The target was a PfkB family carbohydrate kinase from Streptomyces.

Target sequence: MVESGDPAGARGRLRGLFVGLCTLDVVQLVDRVPGANEKLTAREQVVAAGGPAANAAVTFAHLGGAATLLTAVGHHPLGVAVAADLDRQGVTVVDLAAGSAEPPAVSSVLVTAAGDD

Starting minibinder sequence: EFVAKVSGAGGFDWYFVWEDGDEEDLVEEAKAILEFLEELKQVLSPEQMKKLMETEPFQDFMKMIREVIKDGKLSEEDKKELEEILEKMEKIV

Co-folded model of the target and the binder:
Amino acid sequence: MVESGDPAGARGRLRGLFVGLCTLDVVQLVDRVPGANEKLTAREQVVAAGGPAANAAVTFAHLGGAATLLTAVGHHPLGVAVAADLDRQGVTVVDLAAGSAEPPAVSSVLVTAAGDD
Amino acid sequence: EFVAKVSGAGGFDWYFVWEDGDEEDLVEEAKAILEFLEELKQVLSPEQMKKLMETEPFQDFMKMIREVIKDGKLSEEDKKELEEILEKMEKIV
Repeated sequence: MVESGDPAGARGRLRGLFVGLCTLDVVQLVDRVPGANEKLTAREQVVAAGGPAANAAVTFAHLGGAATLLTAVGHHPLGVAVAADLDRQGVTVVDLAAGSAEPPAVSSVLVTAAGDD
Repeated sequence: EFVAKVSGAGGFDWYFVWEDGDEEDLVEEAKAILEFLEELKQVLSPEQMKKLMETEPFQDFMKMIREVIKDGKLSEEDKKELEEILEKMEKIV
């Protein structure tokens, strides 16, 4: 049985247009929540595109759909990072703000490692 | 054929999903897309609307409508309705 044939069918059957502004989500994995006046070094950092339309587009692409997201990228480095992340996840990005220098909104989240045991 | 309209009243979080090549319910899908475009026109500039309409998925959808009008199995009433919708879509910018 030849099994190379399904990507074209999935790509050709479900399409989505998504429109919305993105956030740049910065998630930092720390050993614990820092106390007052305490500094911790994150063990890992994840930077990813966020926002409801972006999340929907990524999910749709993950499920095999052809996702196109229209959003504001511009030329600010953080906007470029958002677009790169979406592209890596299989979302086609269309920039509605090509001349803009404005950054996306940034969301910062600390995530603690669960106790190891 | 899946058509979803999510309220974007507080922001620009709209999306529209459909099955490529599905001729069933095409009139309803075209109406939904036209309504989607009409709503976006209220918040997007003409240049931004043009960029949306130039996207490959939208152009492919327009092409499918034209092909179904020409060679599809729709009633004459449905073909006329699709032609009216297509004309409105082409003039939206």

Every structure and binding outcome described here came from prediction rather than measurement.

The first candidate changed the binder by Phe16→Leu, Asp20→His and Pro57→Glu. Phe16 had paired its backbone with target Leu17, against which Pro57 also rested, while Asp20 had hydrogen-bonded to the backbone of target Arg13 and formed a salt bridge with target Arg15. With these mutations, the binder was expected to bind far less tightly than the starting design, which remained the current lead. No reliable pose emerged, but losing the salt bridge and putting a charge beside a leucine were both plausible costs.

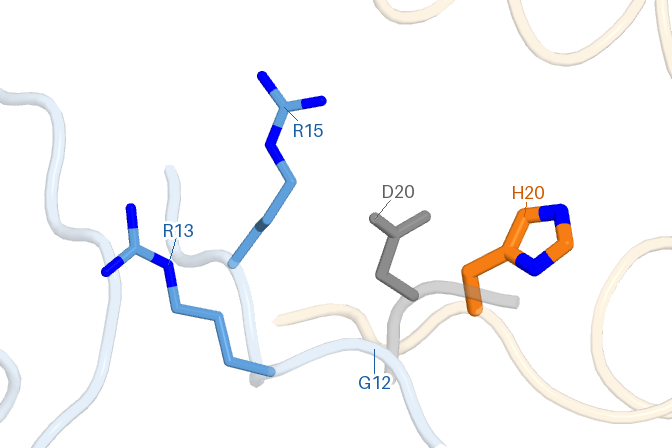
Asp20→His near target Arg13 and Arg15, with the old side chain gray, the new one orange and target residues blue. Here and below, any dashes link polar atoms that lie close in one sampled model; the text follows the consensus of the predictions, so the two can differ.

The next candidate combined Phe12→Lys, Asp20→Pro and Gln48→Tyr. Phe12 had grazed target Val19 and Gly20, and Gln48 had lain against target Leu96, hydrogen-bonding to its backbone. Relative to the current lead, this variant was predicted to bind much worse. Its placement was uncertain, although proline, lacking both a charge and a backbone NH, seemed a poor substitute for Asp20.

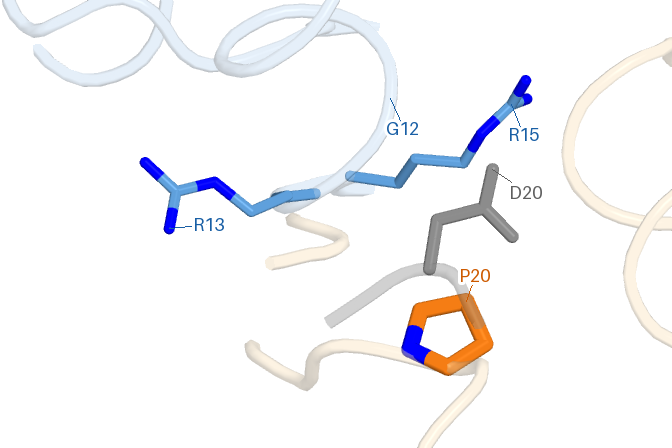
Asp20→Pro, overlaid on the earlier pose, near target Arg13 and Arg15.

Glu19→Ser, Asp20→Met and Phe36→Ile followed. Binder Glu19 had packed against target Leu14, next to the Asp20 salt bridge, and Phe36 had brushed target Val19. Predicted binding was judged worse, and no dependable complex formed. Removing two acids near the target's arginines may have weakened electrostatic attraction.

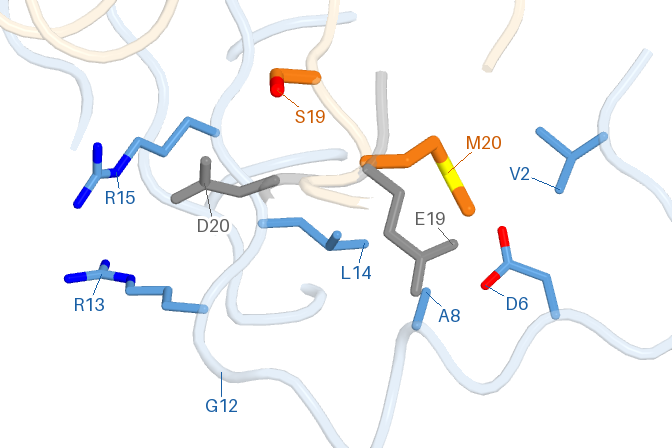
Asp20→Met and Glu19→Ser near target Arg13, Leu14 and Arg15.

Glu19→Gln and Asp20→Glu revisited that acidic pair, together with Leu40→Lys at a helix residue that had touched target Val19. In the model, these mutations rendered the binder far less sticky toward the target, with no settled pose. Keeping a negative charge at position 20 was thus insufficient here, perhaps because glutamate reached too far or lysine disrupted a nonpolar contact.

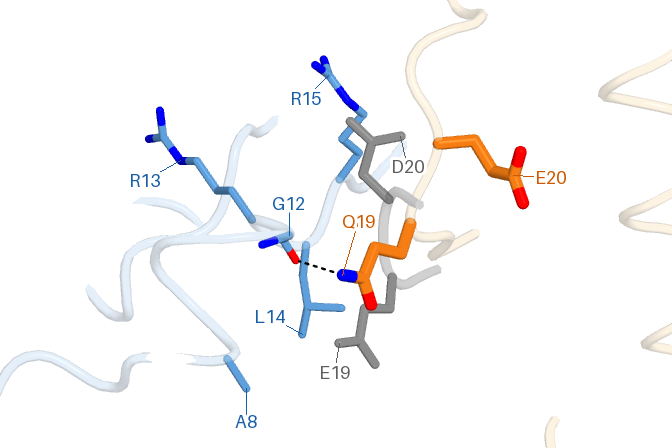
Asp20→Glu and Glu19→Gln beside target Arg13, Leu14 and Arg15.

Another candidate carried Asp13→Tyr, Trp18→Glu and Asp60→Trp. Asp13 had touched target Pro52 and hydrogen-bonded to the backbone of target Ala53. Trp18 had covered target Arg15, Gly16 and Leu17, and Asp60 had formed another salt bridge to that arginine. One would have expected this variant to bind much more weakly. It could not be placed with confidence, possibly because target Arg15 lost its aromatic cover and a charged partner together.

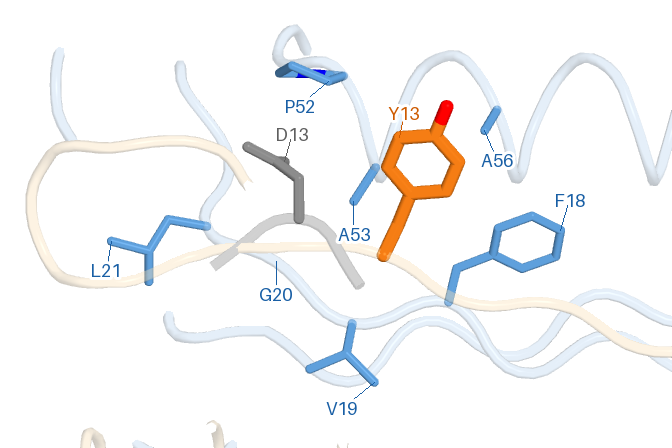
Asp13→Tyr near target Pro52, Ala53 and Ala56.

Trp14→Gln and Phe16→Gln altered binder strand residues whose backbones had paired with target Val19 and Leu17, respectively. The predicted effect was a steep fall in affinity, without a trustworthy pose. Glutamine could in principle make the same backbone bonds, so the aromatic side chains may have been supporting the strand itself.

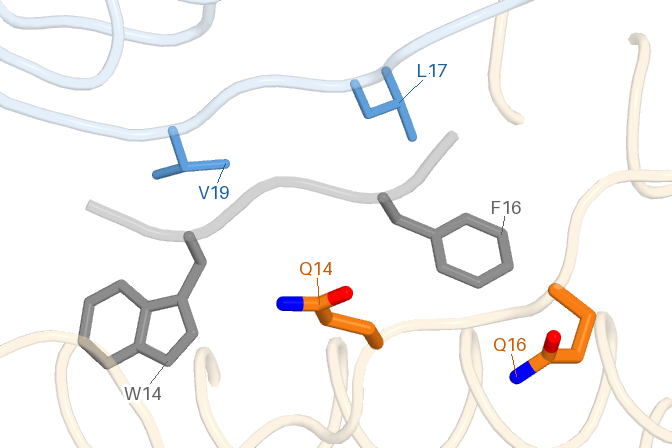
Trp14→Gln and Phe16→Gln, overlaid on the earlier pose, opposite target Val19 and Leu17.

Asp13→Ser, Phe16→Met and Pro57→Leu changed the binder's contact with target Pro52 and Ala53 and two of its contacts with target Leu17. With this set, the binder was expected to bind less tightly. Its position was unresolved, and no single cause could be assigned.

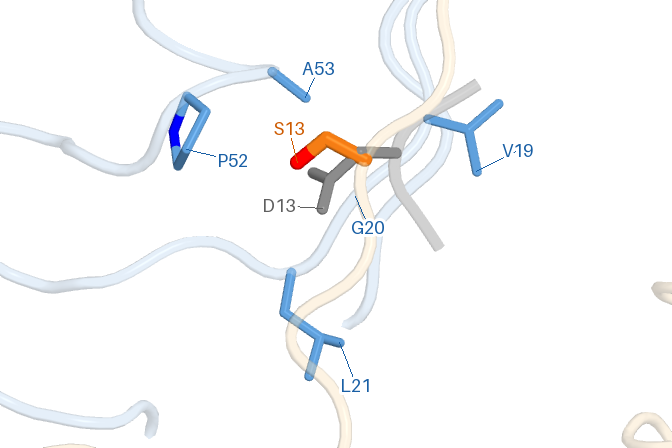
Asp13→Ser near target Pro52 and Ala53.

Tyr15→Phe came with Glu56→Asn. The binder's tyrosine had packed against target Phe18 and Ala56, whereas Glu56 had only skimmed target Arg15. Relative to the current lead, the candidate was predicted to bind worse, and it lacked a convincing pose. Either the missing hydroxyl or the lost charge might have mattered.

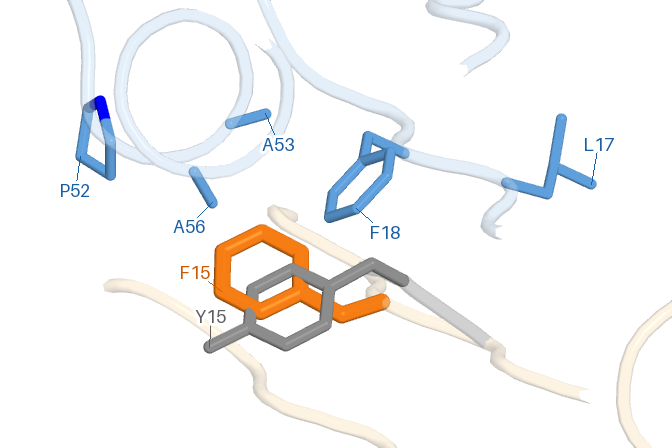
Tyr15→Phe beside target Phe18 and Ala56.

Phe12→Thr and Glu56→Gln, both at marginal contacts, accompanied Trp18→Arg at the residue spanning target Arg15 to Leu17. This variant's computed binding was judged far worse. No secure arrangement was found, but replacing a broad ring with a positive charge beside target Arg15 could have exchanged packing for repulsion.

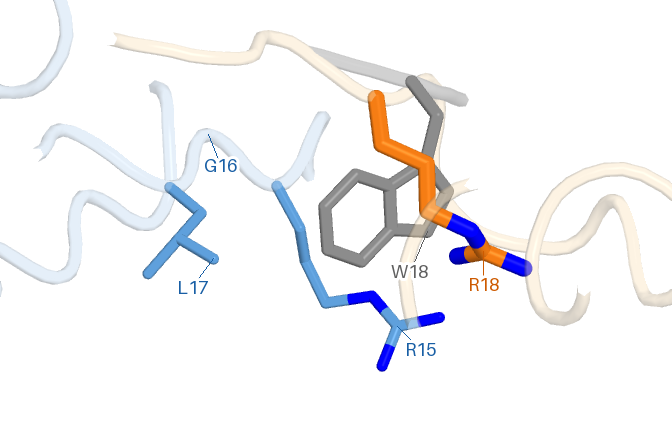
Trp18→Arg near target Arg15, Gly16 and Leu17.

Asp13→Asn and Asp20→Pro altered the loops flanking the binder's strand, one touching target Pro52 and Ala53, the other target Arg13 and Arg15. The pair rendered the modelled binder much less sticky and left its pose undefined. Suspicion fell on the proline, shared with an earlier poorly ranked candidate, though its effect was not isolated.

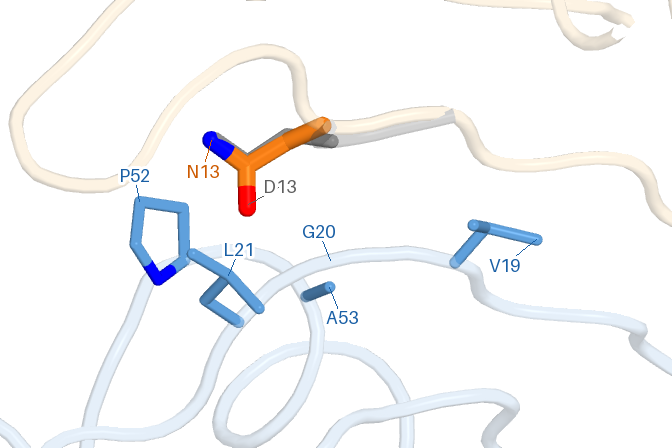
Asp13→Asn near target Pro52 and Ala53.

The next candidate joined Trp14→Phe, Glu19→Asp and Lys51→Ile. Trp14 had paired with target Val19, Glu19 had touched target Leu14, and Lys51 had hydrogen-bonded to the backbone of target Asp95. One would have expected this variant to bind more tightly, and it became the current lead. Phe14 and Asp19 preserved the old contacts, while Ile51 gave up the hydrogen bond and packed against target Leu96. That nonpolar contact may have helped, though all three mutations went forward together.

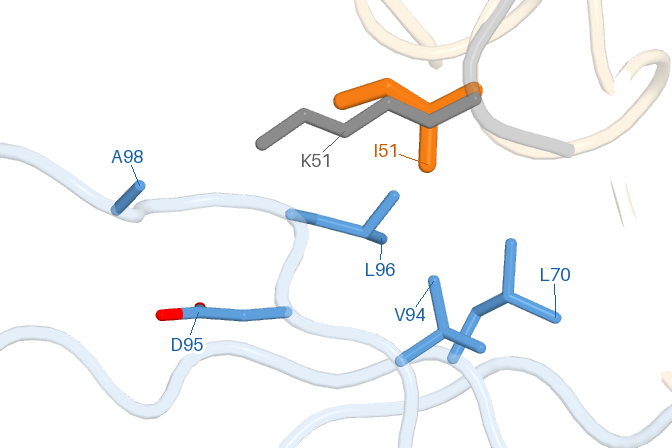
Lys51→Ile near target Asp95 and Leu96.

On this background, Gly21→Tyr replaced a loop residue with no persistent target contact, and Pro57→Tyr replaced one resting on target Leu17 and Thr68. The predicted result was sharply lower affinity, with no credible pose. As with glutamate and leucine at position 57, the loss might have reflected a need for proline's compact, rigid ring.

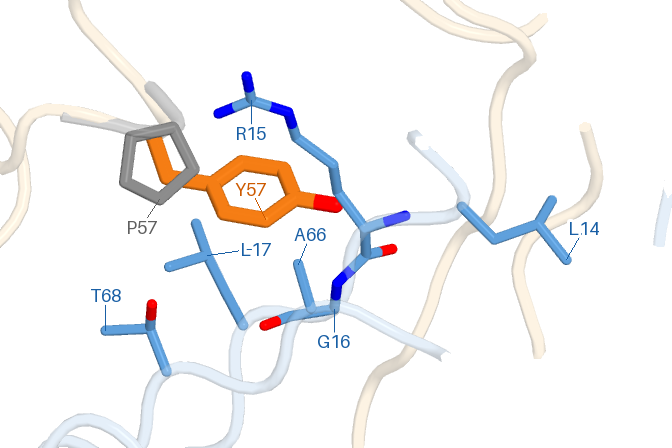
Pro57→Tyr, overlaid on the earlier pose, near target Leu17 and Thr68.

Phe12→Lys, Asp13→Asn and Gly21→Asn came next. In the current lead, Phe12 had packed against target Val19 and Gly20, Asp13 had met target Pro52 and Ala53, and Gly21 had no stable partner. With these mutations, the binder was expected to bind more tightly, so all three were adopted. Asn13 kept the packing and the hydrogen bond to target Ala53, Lys12 made only glancing contact, and Asn21 brushed target Arg13. These contacts did not explain the gain, but the earlier losses involving Lys12 and Asn13 now pointed more strongly to their companion mutations, notably Asp20→Pro.

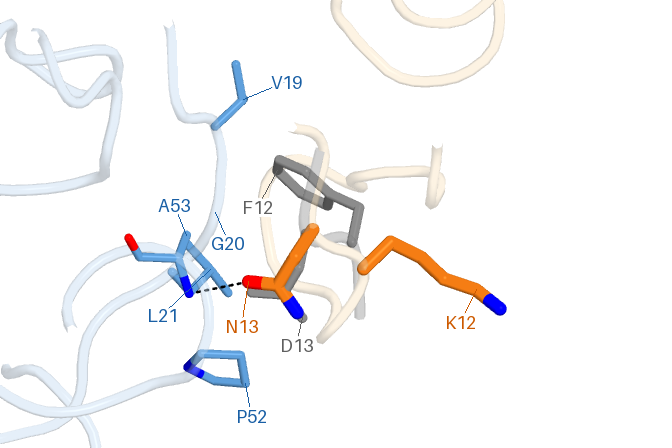
Asp13→Asn and Phe12→Lys near target Val19, Gly20, Pro52 and Ala53.

Lys12→Arg and Leu40→Met changed a light contact with target Val19 and Gly20 and a firmer one with target Val19. Relative to the current lead, this candidate was predicted to bind about the same, and it was not retained. Both contacts persisted, consistent with swaps that conserved charge at one site and nonpolar character at the other.

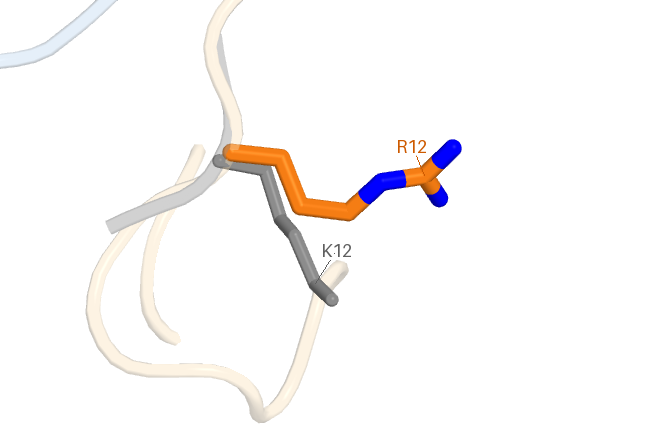
Lys12→Arg, with no target residue close enough to be drawn.

Ala9→His and Gly10→Glu, at loop positions without lasting target contacts, were combined with Asn13→Asp at the residue hydrogen-bonded to target Ala53. Predicted binding was judged worse. His9 and Glu10 found no steady partners, and Asp13 kept its packing but lost the hydrogen bond. Since aspartate had made that bond in earlier designs, the neighboring mutations may have contributed by reshaping the loop.

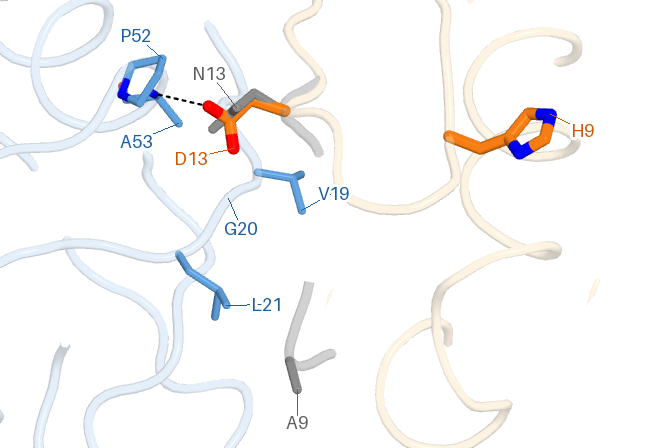
Asn13→Asp and Ala9→His, with target Pro52 and Ala53 among the residues drawn.

Val6→Ile, Asn13→Thr and Phe14→Glu followed. Val6 had no consistent contact, Asn13 had engaged target Pro52 and Ala53, and Phe14 had both paired with and packed against target Val19. The mutations rendered the binder far less sticky in prediction, and its placement became unreliable. Glutamate, like glutamine before it, may have been too polar to replace a ring at position 14.

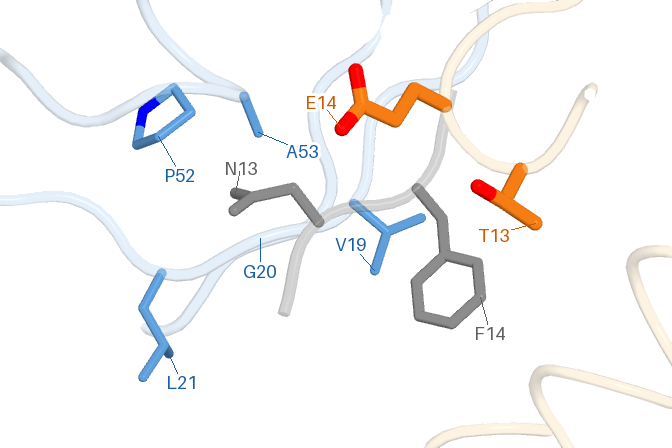
Asn13→Thr and Phe14→Glu, overlaid on the earlier pose, near target Val19, Pro52 and Ala53.

Val17→Glu and Asp20→Ser changed the binder's contact with target Phe60 and its salt bridge to target Arg15. One would have expected this candidate to bind much more weakly. No firm pose was obtained, but the pair plausibly removed a charge where it was useful and added one against a nonpolar ring.

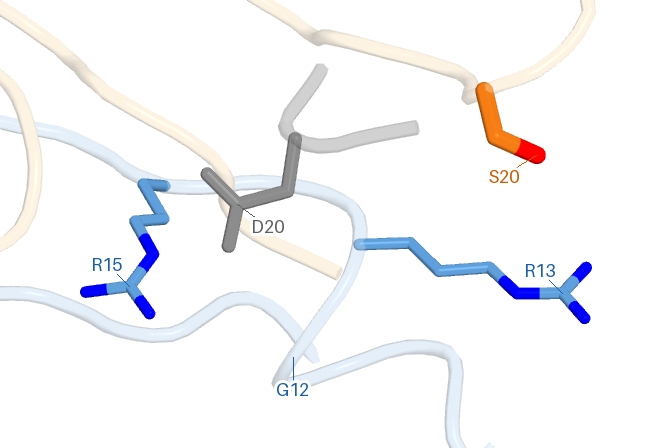
Asp20→Ser, overlaid on the earlier pose, near target Arg13 and Arg15.

Gly8→Leu was paired with Phe16→His. Gly8 had made no regular contact, and Phe16 had paired its backbone with target Leu17. The computed effect was higher affinity, and this candidate became the current lead. The pose shifted, with Leu8 packing against target Gly20, Leu21, Thr71 and Leu96, while His16 retained the backbone bond. Filling that patch was the likeliest benefit, although neither mutation was tried alone. Histidine also kept a flat ring, unlike the earlier replacements at position 16.

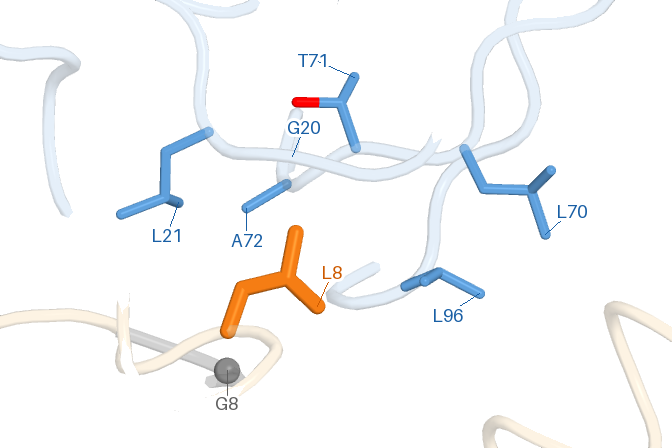
Gly8→Leu among target Gly20, Leu21, Thr71 and Leu96.

Trp18→Phe and Asp20→Pro altered the ring lying across target Arg15, Gly16 and Leu17 and the acid bound to target Arg13 and Arg15. With both, the binder was expected to bind far less tightly. Phe18 kept its backbone bond and packing with target Arg15 but no longer covered the other two residues. Pro20 touched target Leu14, having lost both the hydrogen bond and the salt bridge. New contacts from binder Val17 to target Leu14 and binder Thr55 to target Leu70 apparently could not compensate.

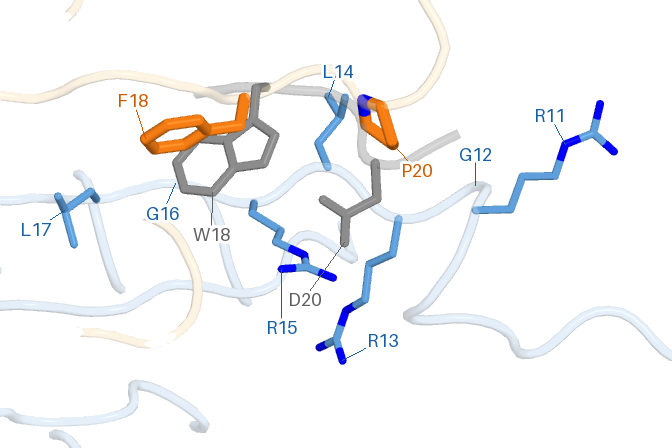
Trp18→Phe and Asp20→Pro along target Arg13 to Leu17.

The best design overall carried Gly8→Leu, Phe12→Lys, Asp13→Asn, Trp14→Phe, Phe16→His, Glu19→Asp, Gly21→Asn and Lys51→Ile. It was predicted to bind far better than the starting design, through a confidently modelled interface.

Final sequence: EFVAKVSLAGGKNFYHVWDDNDEEDLVEEAKAILEFLEELKQVLSPEQMKILMETEPFQDFMKMIREVIKDGKLSEEDKKELEEILEKMEKIV

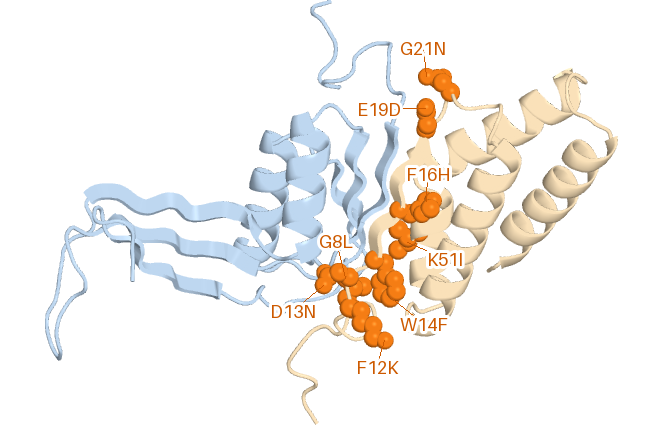
The whole final complex, with the target pale blue, the binder pale orange and side chains that differ from the start as orange spheres.

For this target, the predictions favored a binder that laid a strand alongside the target's, with binder positions 14, 16, 18 and 20 bonding backbone to backbone with target Val19, Leu17, Arg15 and Arg13. Aromatic rings suited positions 14 and 16, and tryptophan gave broad coverage at 18. Binder Asp20 and Asp60 supplied negative charge to target Arg15, while Asn13 offered a small polar side chain to the backbone of target Ala53.

Around this strand, the models favored largely nonpolar packing: binder Tyr15 against target Phe18 and Ala56, Val17 against target Phe60, Pro57 against target Leu17, and leucine or methionine at 40 against target Val19. Binder Leu8 and Ile51 added hydrophobic contact around target Leu96. The predictions discouraged replacing Asp20, Trp18 or Pro57, and placing charges at binder positions 14, 17 or 40, though each of these lessons came from mutations made in combination.